The target is a four-helix bundle protein from Bacteroidota, and the sequence shown may be one domain of it. The site is mostly helical. It mixes aromatic side chains (Tyr13, Tyr16, Phe80), acidic ones (Glu17, Asp21, Asp77) and aliphatic ones (Leu14, Ile28, Leu83, Ile87).

Target sequence: MAKLRDIKNEVNYLIYEVISDCNTFMSIHPDKKDKAVKLVEEAVKLRNNLIQKINHPTETSSKYFKDLRTDLINGADKIFEKLRKLIK

The binder is a nanobody, with three binding loops (CDR1 to CDR3) on a framework. Residues are numbered sequentially along each chain, without an antibody numbering scheme.

Starting nanobody: QVKLEESGGGLVQAGGSLRLSCAASGSTDSILKTGWFRQAPGKEREFVADIGSTRGMTYYADSVKGRFTIYRDNYKNTVYLQMNSLKPEDTAVYYCNALNFEDFKDYWGQGTQVTVSS

This is the structural model for those sequences.
Amino acid sequence: MAKLRDIKNEVNYLIYEVISDCNTFMSIHPDKKDKAVKLVEEAVKLRNNLIQKINHPTETSSKYFKDLRTDLINGADKIFEKLRKLIK
Amino acid sequence: QVKLEESGGGLVQAGGSLRLSCAASGSTDSILKTGWFRQAPGKEREFVADIGSTRGMTYYADSVKGRFTIYRDNYKNTVYLQMNSLKPEDTAVYYCNALNFEDFKDYWGQGTQVTVSS
Repeated sequence: MAKLRDIKNEVNYLIYEVISDCNTFMSIHPDKKDKAVKLVEEAVKLRNNLIQKINHPTETSSKYFKDLRTDLINGADKIFEKLRKLIK
Repeated sequence: QVKLEESGGGLVQAGGSLRLSCAASGSTDSILKTGWFRQAPGKEREFVADIGSTRGMTYYADSVKGRFTIYRDNYKNTVYLQMNSLKPEDTAVYYCNALNFEDFKDYWGQGTQVTVSS
């Protein structure tokens, strides 16, 4: 129970950092707003997918939740890289 | 509650350098990102740079890109803004800002004056 609350906080924390970075980018580069909004949408989809898996686990093992944390980091890093490419 | 304390401002000749410091205290575990804004007399406050707490992604306003560098010392809970090749146009009060995840509020320091003489 406490572990599920902790992993949800980790998901929300990293995803909100991604969204905040997208918002900063849009304020700096309003001409590229549409592209950054699509990245916000990707972040929300990633967040919702992970939360659903946390709420409806197919296993109860620590490996299942470790894999979810890996998915979070990898998914967020992909969005950060797309945002980084927009900055160039 | 998050408290931010800026230091490092001052008077410098054009072409010179300054390093601003922003020390965070209080409930710092929830800080999502820390950054810098500046406000020159008669102008609106403008974004300068920020750095993310988790992945360390940095963002810069076009006017400072290549001249300013933002970085963090996690050991000291301090974010720095290295300002090189300073111009008179950089003259402003510089404010540290932190976005807190738990309440989604921006926290602000008191500001530090940077004056660049020609």

All structures and binding outcomes here are computational estimates, and none has been measured. Each variant is made from, and compared with, the best design so far, called the parent sequence.

## Position 33

What does leucine in place of the binder's Lys33 do? It is expected to hurt badly, and the parent sequence stays. This CDR1 lysine hydrogen-bonds to the target's Ser20 and Thr24 and forms a salt bridge with Asp21. Leucine can do neither, which probably explains why the variant cannot be placed reliably on the target.

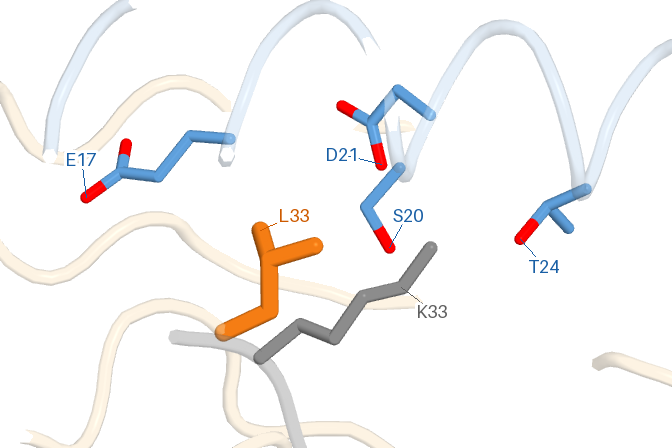
Leucine in place of Lys33 near the target's Ser20, Asp21 and Thr24, with the old side chain gray, the new one orange and target residues blue. Each close-up shows one of several predicted models, with close polar atoms joined by dashes; the text follows the consensus of the predictions, so the two can differ.

## Positions 52 and 101

What about serines in place of both Gly52 and Phe101? Little change is expected, so neither is kept. In CDR2, Ser52 hydrogen-bonds to the target's Glu17, which glycine only grazed, and the backbone of neighboring Ser53 bonds to it too. In CDR3, Ser101 keeps the target's Tyr13 but loses Asn12 and Tyr16. Gains and losses may cancel.

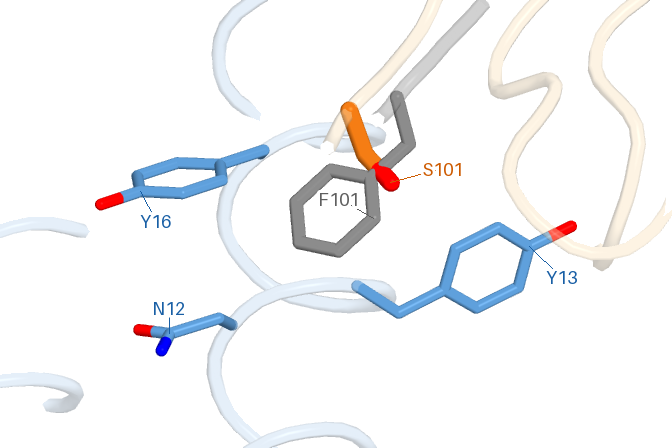
Serine in place of Phe101, with the target's Asn12, Tyr13 and Tyr16.

## Positions 32 and 59

How does the binder fare with histidine in place of Leu32 and asparagine in place of Tyr59? The pair is expected to hurt and is dropped. Leu32 lies against the target's Tyr13, Tyr16 and Glu17, while Tyr59 hydrogen-bonds to Asp21 and reaches Leu83 and Ile87. The variant's pose is uncertain. Both edits give up hydrophobic surface, and either could be responsible.

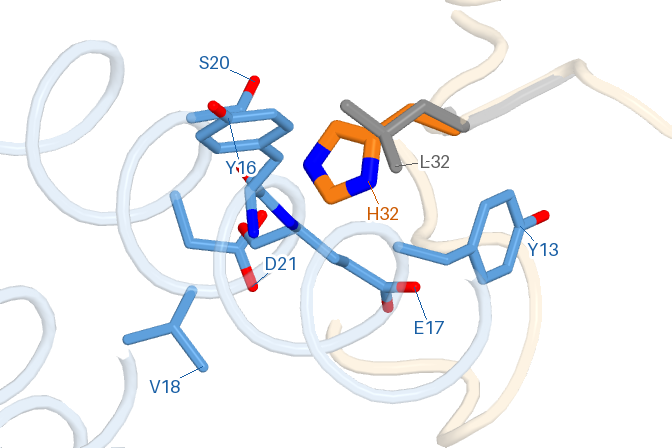
Histidine in place of Leu32, overlaid on the parent's pose near the target's Tyr13, Tyr16 and Glu17.

## Position 101

Does tryptophan in place of Phe101 matter? It is expected to make little difference and is not kept. The larger ring holds on to the target's Tyr13 and trades Asn12 and Tyr16 for Asn9, apparently an even exchange. The binder's Ser53 again bonds to Glu17 through its backbone.

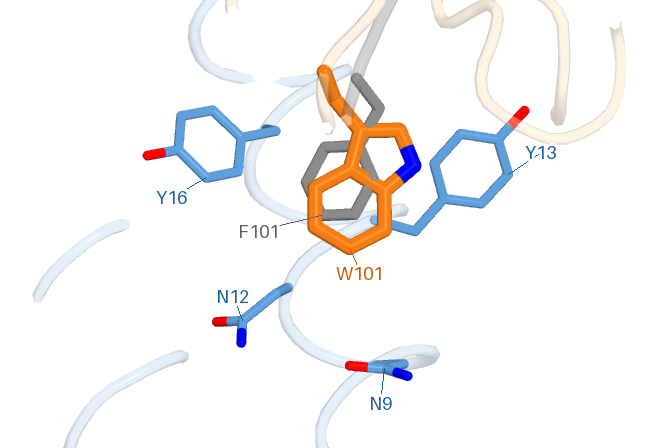
Tryptophan in place of Phe101, with the target's Asn9, Asn12, Tyr13 and Tyr16.

## Positions 55 and 101

What follows from isoleucines in place of Arg55 and Phe101? Together they are expected to hurt, so the parent sequence stands. Arg55, in CDR2, rests on the target's Leu14 and Phe80 and forms a salt bridge with Asp77. The variant removes that charge and an aromatic ring at once, and no dependable pose shows which matters more.

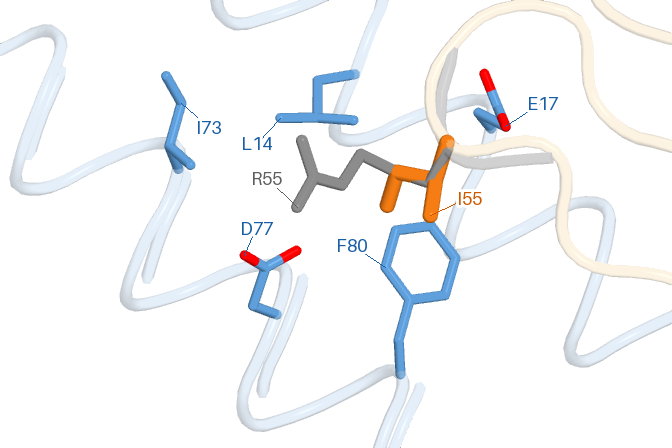
Isoleucine in place of Arg55, overlaid on the parent's pose near the target's Leu14, Asp77 and Phe80.

## Position 55

And leucine in place of Arg55, alone? This edit is expected to hurt and is discarded. Its pose is also unresolved. Leucine could suit the target's Leu14 and Phe80, but like isoleucine it cannot pair with Asp77, suggesting that arginine's charge and reach both count.

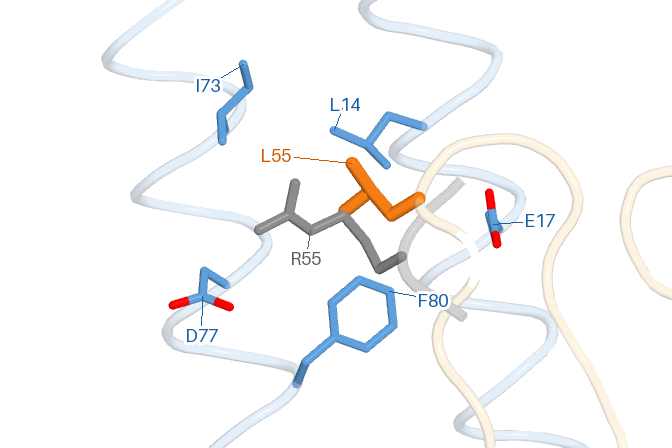
Leucine in place of Arg55, with the target's Leu14, Asp77 and Phe80.

## Positions 30 and 101

What happens with arginine in place of Ser30 and isoleucine in place of Phe101? The combination is expected to hurt and goes no further. Ser30, in CDR1, only brushes the target's Tyr13, which Phe101 also contacts. A long arginine might crowd this spot, or isoleucine might fit poorly, but the pose is too uncertain to tell.

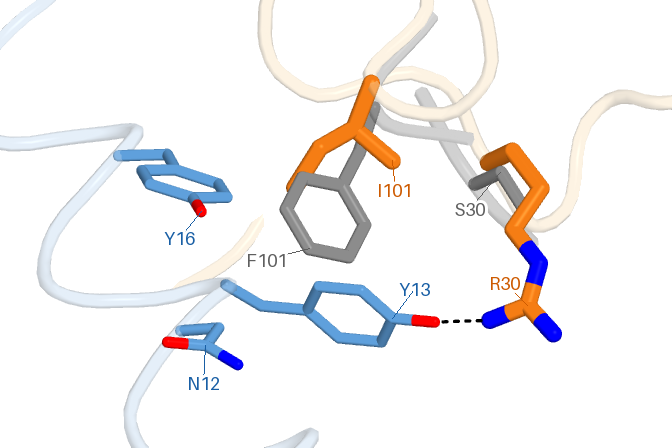
Arginine in place of Ser30 and isoleucine in place of Phe101, with the target's Asn12, Tyr13 and Tyr16.

## Positions 101 and 104

How do threonine in place of Phe101 and isoleucine in place of Phe104 perform? They are expected to hurt, leaving the parent sequence unchanged. Both CDR3 phenylalanines lean on the target's Tyr16, and without them no clear binding geometry emerges. Losing both rings may be too much, or side chains that branch near the backbone may suit this loop poorly.

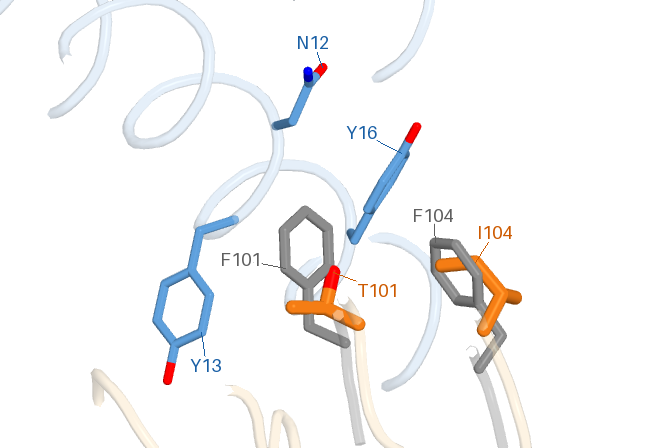
Threonine in place of Phe101 and isoleucine in place of Phe104, with the target's Asn12, Tyr13 and Tyr16.

## Position 32

What does phenylalanine in place of Leu32 bring? Predicted binding is about the same, and leucine stays. The ring keeps the target's Tyr13, Tyr16 and Glu17 and adds Ser20, while the backbone bond from the binder's Ser53 reappears. There seems to be room for a larger hydrophobic residue, but no reward for it.

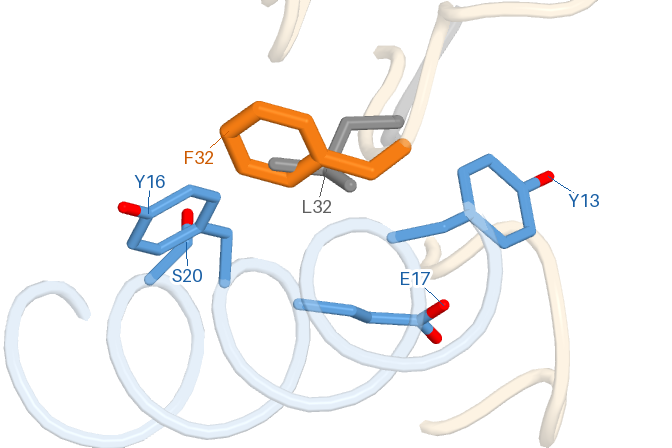
Phenylalanine in place of Leu32, with the target's Tyr13, Tyr16, Glu17 and Ser20.

## Positions 101 and 104 again

What about tryptophans in place of both Phe101 and Phe104? They are expected to leave binding much as it is, and are not adopted. Trp101 exchanges the target's Asn12 for Asn9 and keeps both tyrosines, while Trp104 still meets Tyr16. The binder's Ser53 gains its backbone bond as well. The larger rings appear to do the same job.

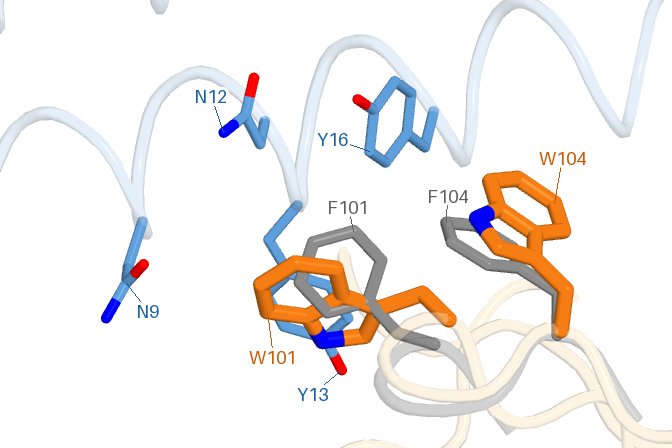
Tryptophans in place of Phe101 and Phe104, with the target's Asn9, Asn12, Tyr13 and Tyr16.

## Position 57

What is the effect of glycine in place of Met57? It is expected to hurt, so methionine remains. This CDR2 side chain nestles against the target's Phe80 and Arg84. Glycine offers nothing to fill that space and may loosen the loop, and the variant has no well-defined pose.

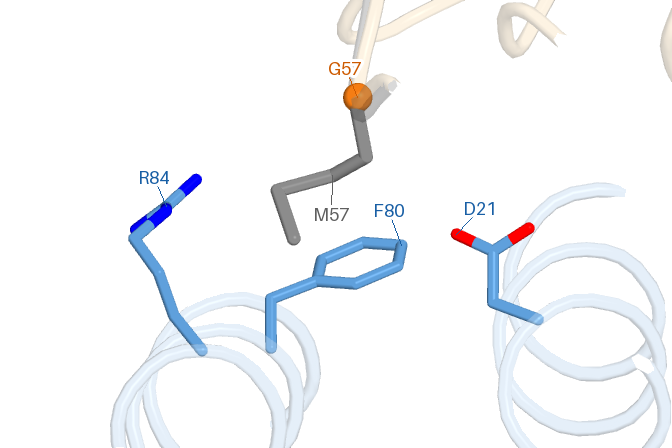
Glycine in place of Met57, overlaid on the parent's pose near the target's Asp21, Phe80 and Arg84.

## Position 59

How does alanine in place of Tyr59 fare? The edit is expected to hurt and is set aside. Tyrosine, in CDR2, supplies a hydrogen bond to the target's Asp21 and a ring against Leu83 and Ile87. Alanine supplies neither, a likely reason its placement is uncertain. The earlier asparagine also lacked that ring.

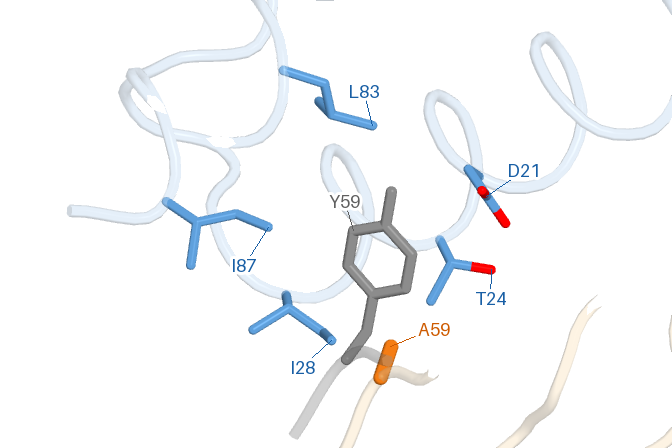
Alanine in place of Tyr59, with the target's Asp21, Leu83 and Ile87.

## Position 104

What does glycine in place of Phe104 change? Very little is expected, and the parent sequence is retained. The position loses its only partner, the target's Tyr16. That contact looks dispensable, perhaps because the binder's Leu32 and Phe101 also cover the tyrosine.

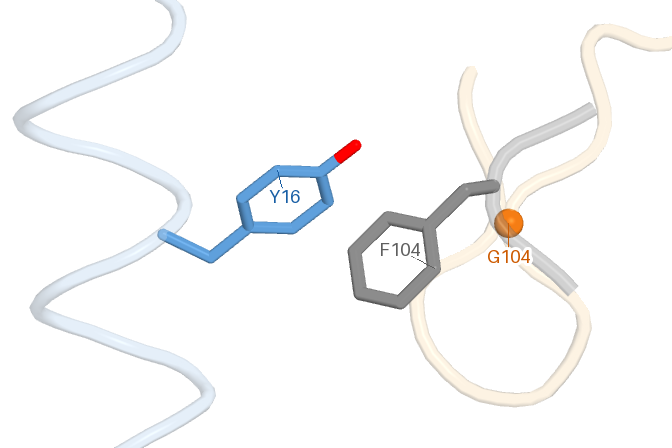
Glycine in place of Phe104, with the target's Tyr16.

## Positions 28 and 58

What comes of valine in place of Thr28 and lysine in place of Thr58? The pair is expected to help, and both enter the parent sequence. Neither position, in CDR1 and CDR2 respectively, steadily touches the target before or after. The binder's Lys33 loses its salt bridge to Asp21, and Ser53 gains the backbone bond to Glu17 already seen in neutral variants. These contacts do not explain the gain, and neither edit can be credited alone.

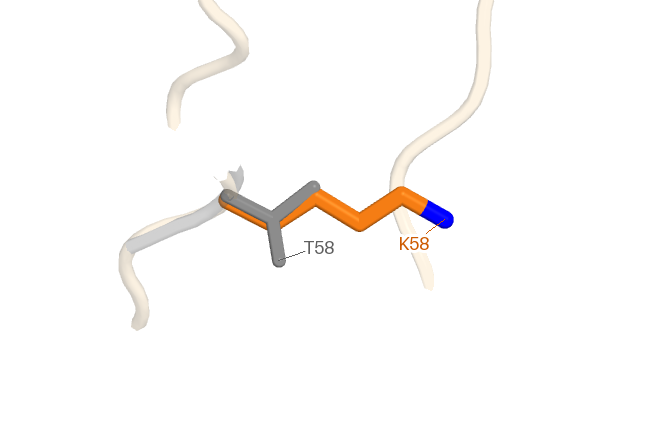
Lysine in place of Thr58, with no target residue near enough to draw.

## Position 50

What about glycine in place of Asp50? It is expected to help and is carried forward. This CDR2 position gives up a hydrogen bond to the target's Thr24. Elsewhere in the binder, Ser53 gains one to Tyr13, and Lys33 stops resting on Ser20. Removing a negative charge from a binder facing an acidic site may outweigh the lost bond, or glycine may let the loop settle differently.

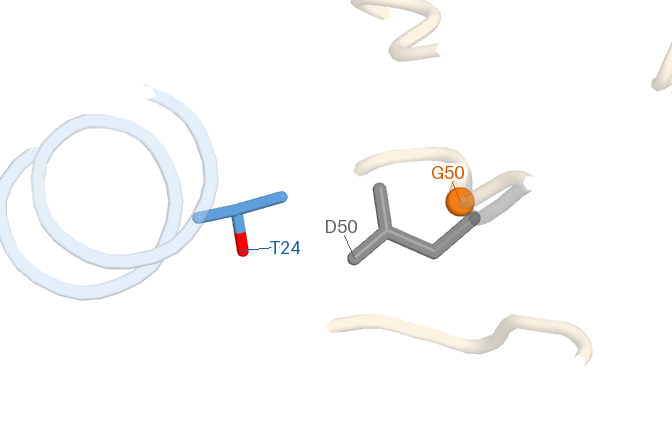
Glycine in place of Asp50, with the target's Thr24.

## Position 100

How does leucine in place of Asn100 turn out? This edit is expected to help, and it joins the parent sequence. Neither side chain makes lasting contact with the target, so the interface offers no direct explanation. Leucine might steady CDR3 beside the binder's Phe101.

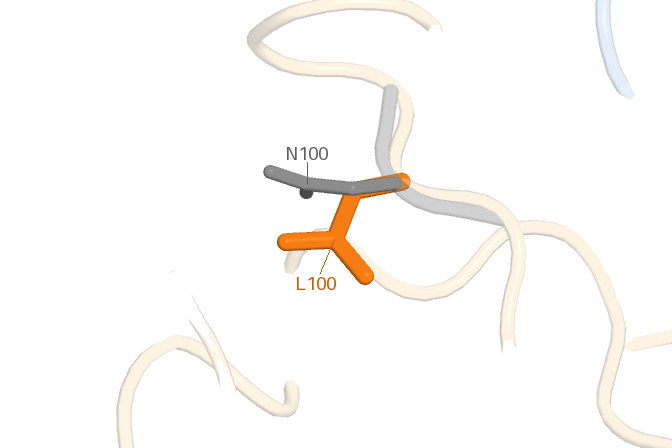
Leucine in place of Asn100, with no target residue near enough to draw.

## What the target wants

The best design carries Val28, Gly50, Lys58 and Leu100. Its predicted binding is far better than that of the starting nanobody, and its interface is modelled with confidence.

Final nanobody: QVKLEESGGGLVQAGGSLRLSCAASGSVDSILKTGWFRQAPGKEREFVAGIGSTRGMKYYADSVKGRFTIYRDNYKNTVYLQMNSLKPEDTAVYYCNALLFEDFKDYWGQGTQVTVSS

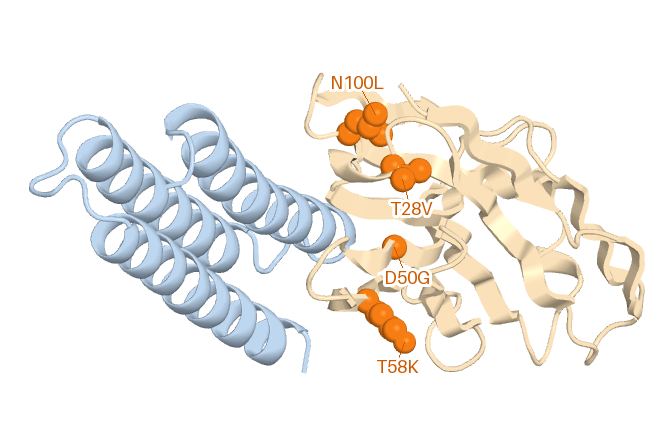
The final complex, with the target pale blue, the binder pale orange and side chains that differ from the start as orange spheres.

The predictions favor keeping four binder side chains. Lysine at 33 meets the target's Ser20 and Thr24, and its hydrogen bonding seems more important than its original salt bridge. Arginine at 55 pairs with Asp77 and lies on Phe80. Methionine at 57 covers Phe80, Leu83 and Arg84, and tyrosine at 59 bonds to Asp21 while reaching Ile87. Around them, the binder's Ser53 and Thr54 hydrogen-bond to Glu17, and framework Phe47 rests on Thr24 and Ile28.

Against the target's Tyr13 and Tyr16, the predictions accept leucine or phenylalanine at binder position 32 and either phenylalanine or tryptophan at 101, while 104 can lose its ring. Extra bulk there brings no expected gain. Away from direct contact, they favor glycine at 50, leucine at 100, and Val28 together with Lys58.

The predictions advise against aliphatic replacements for Lys33 or Arg55 and against stripping the side chain from Met57 or Tyr59. Isoleucine or threonine at 101 also merits caution, although each was tried only alongside another edit.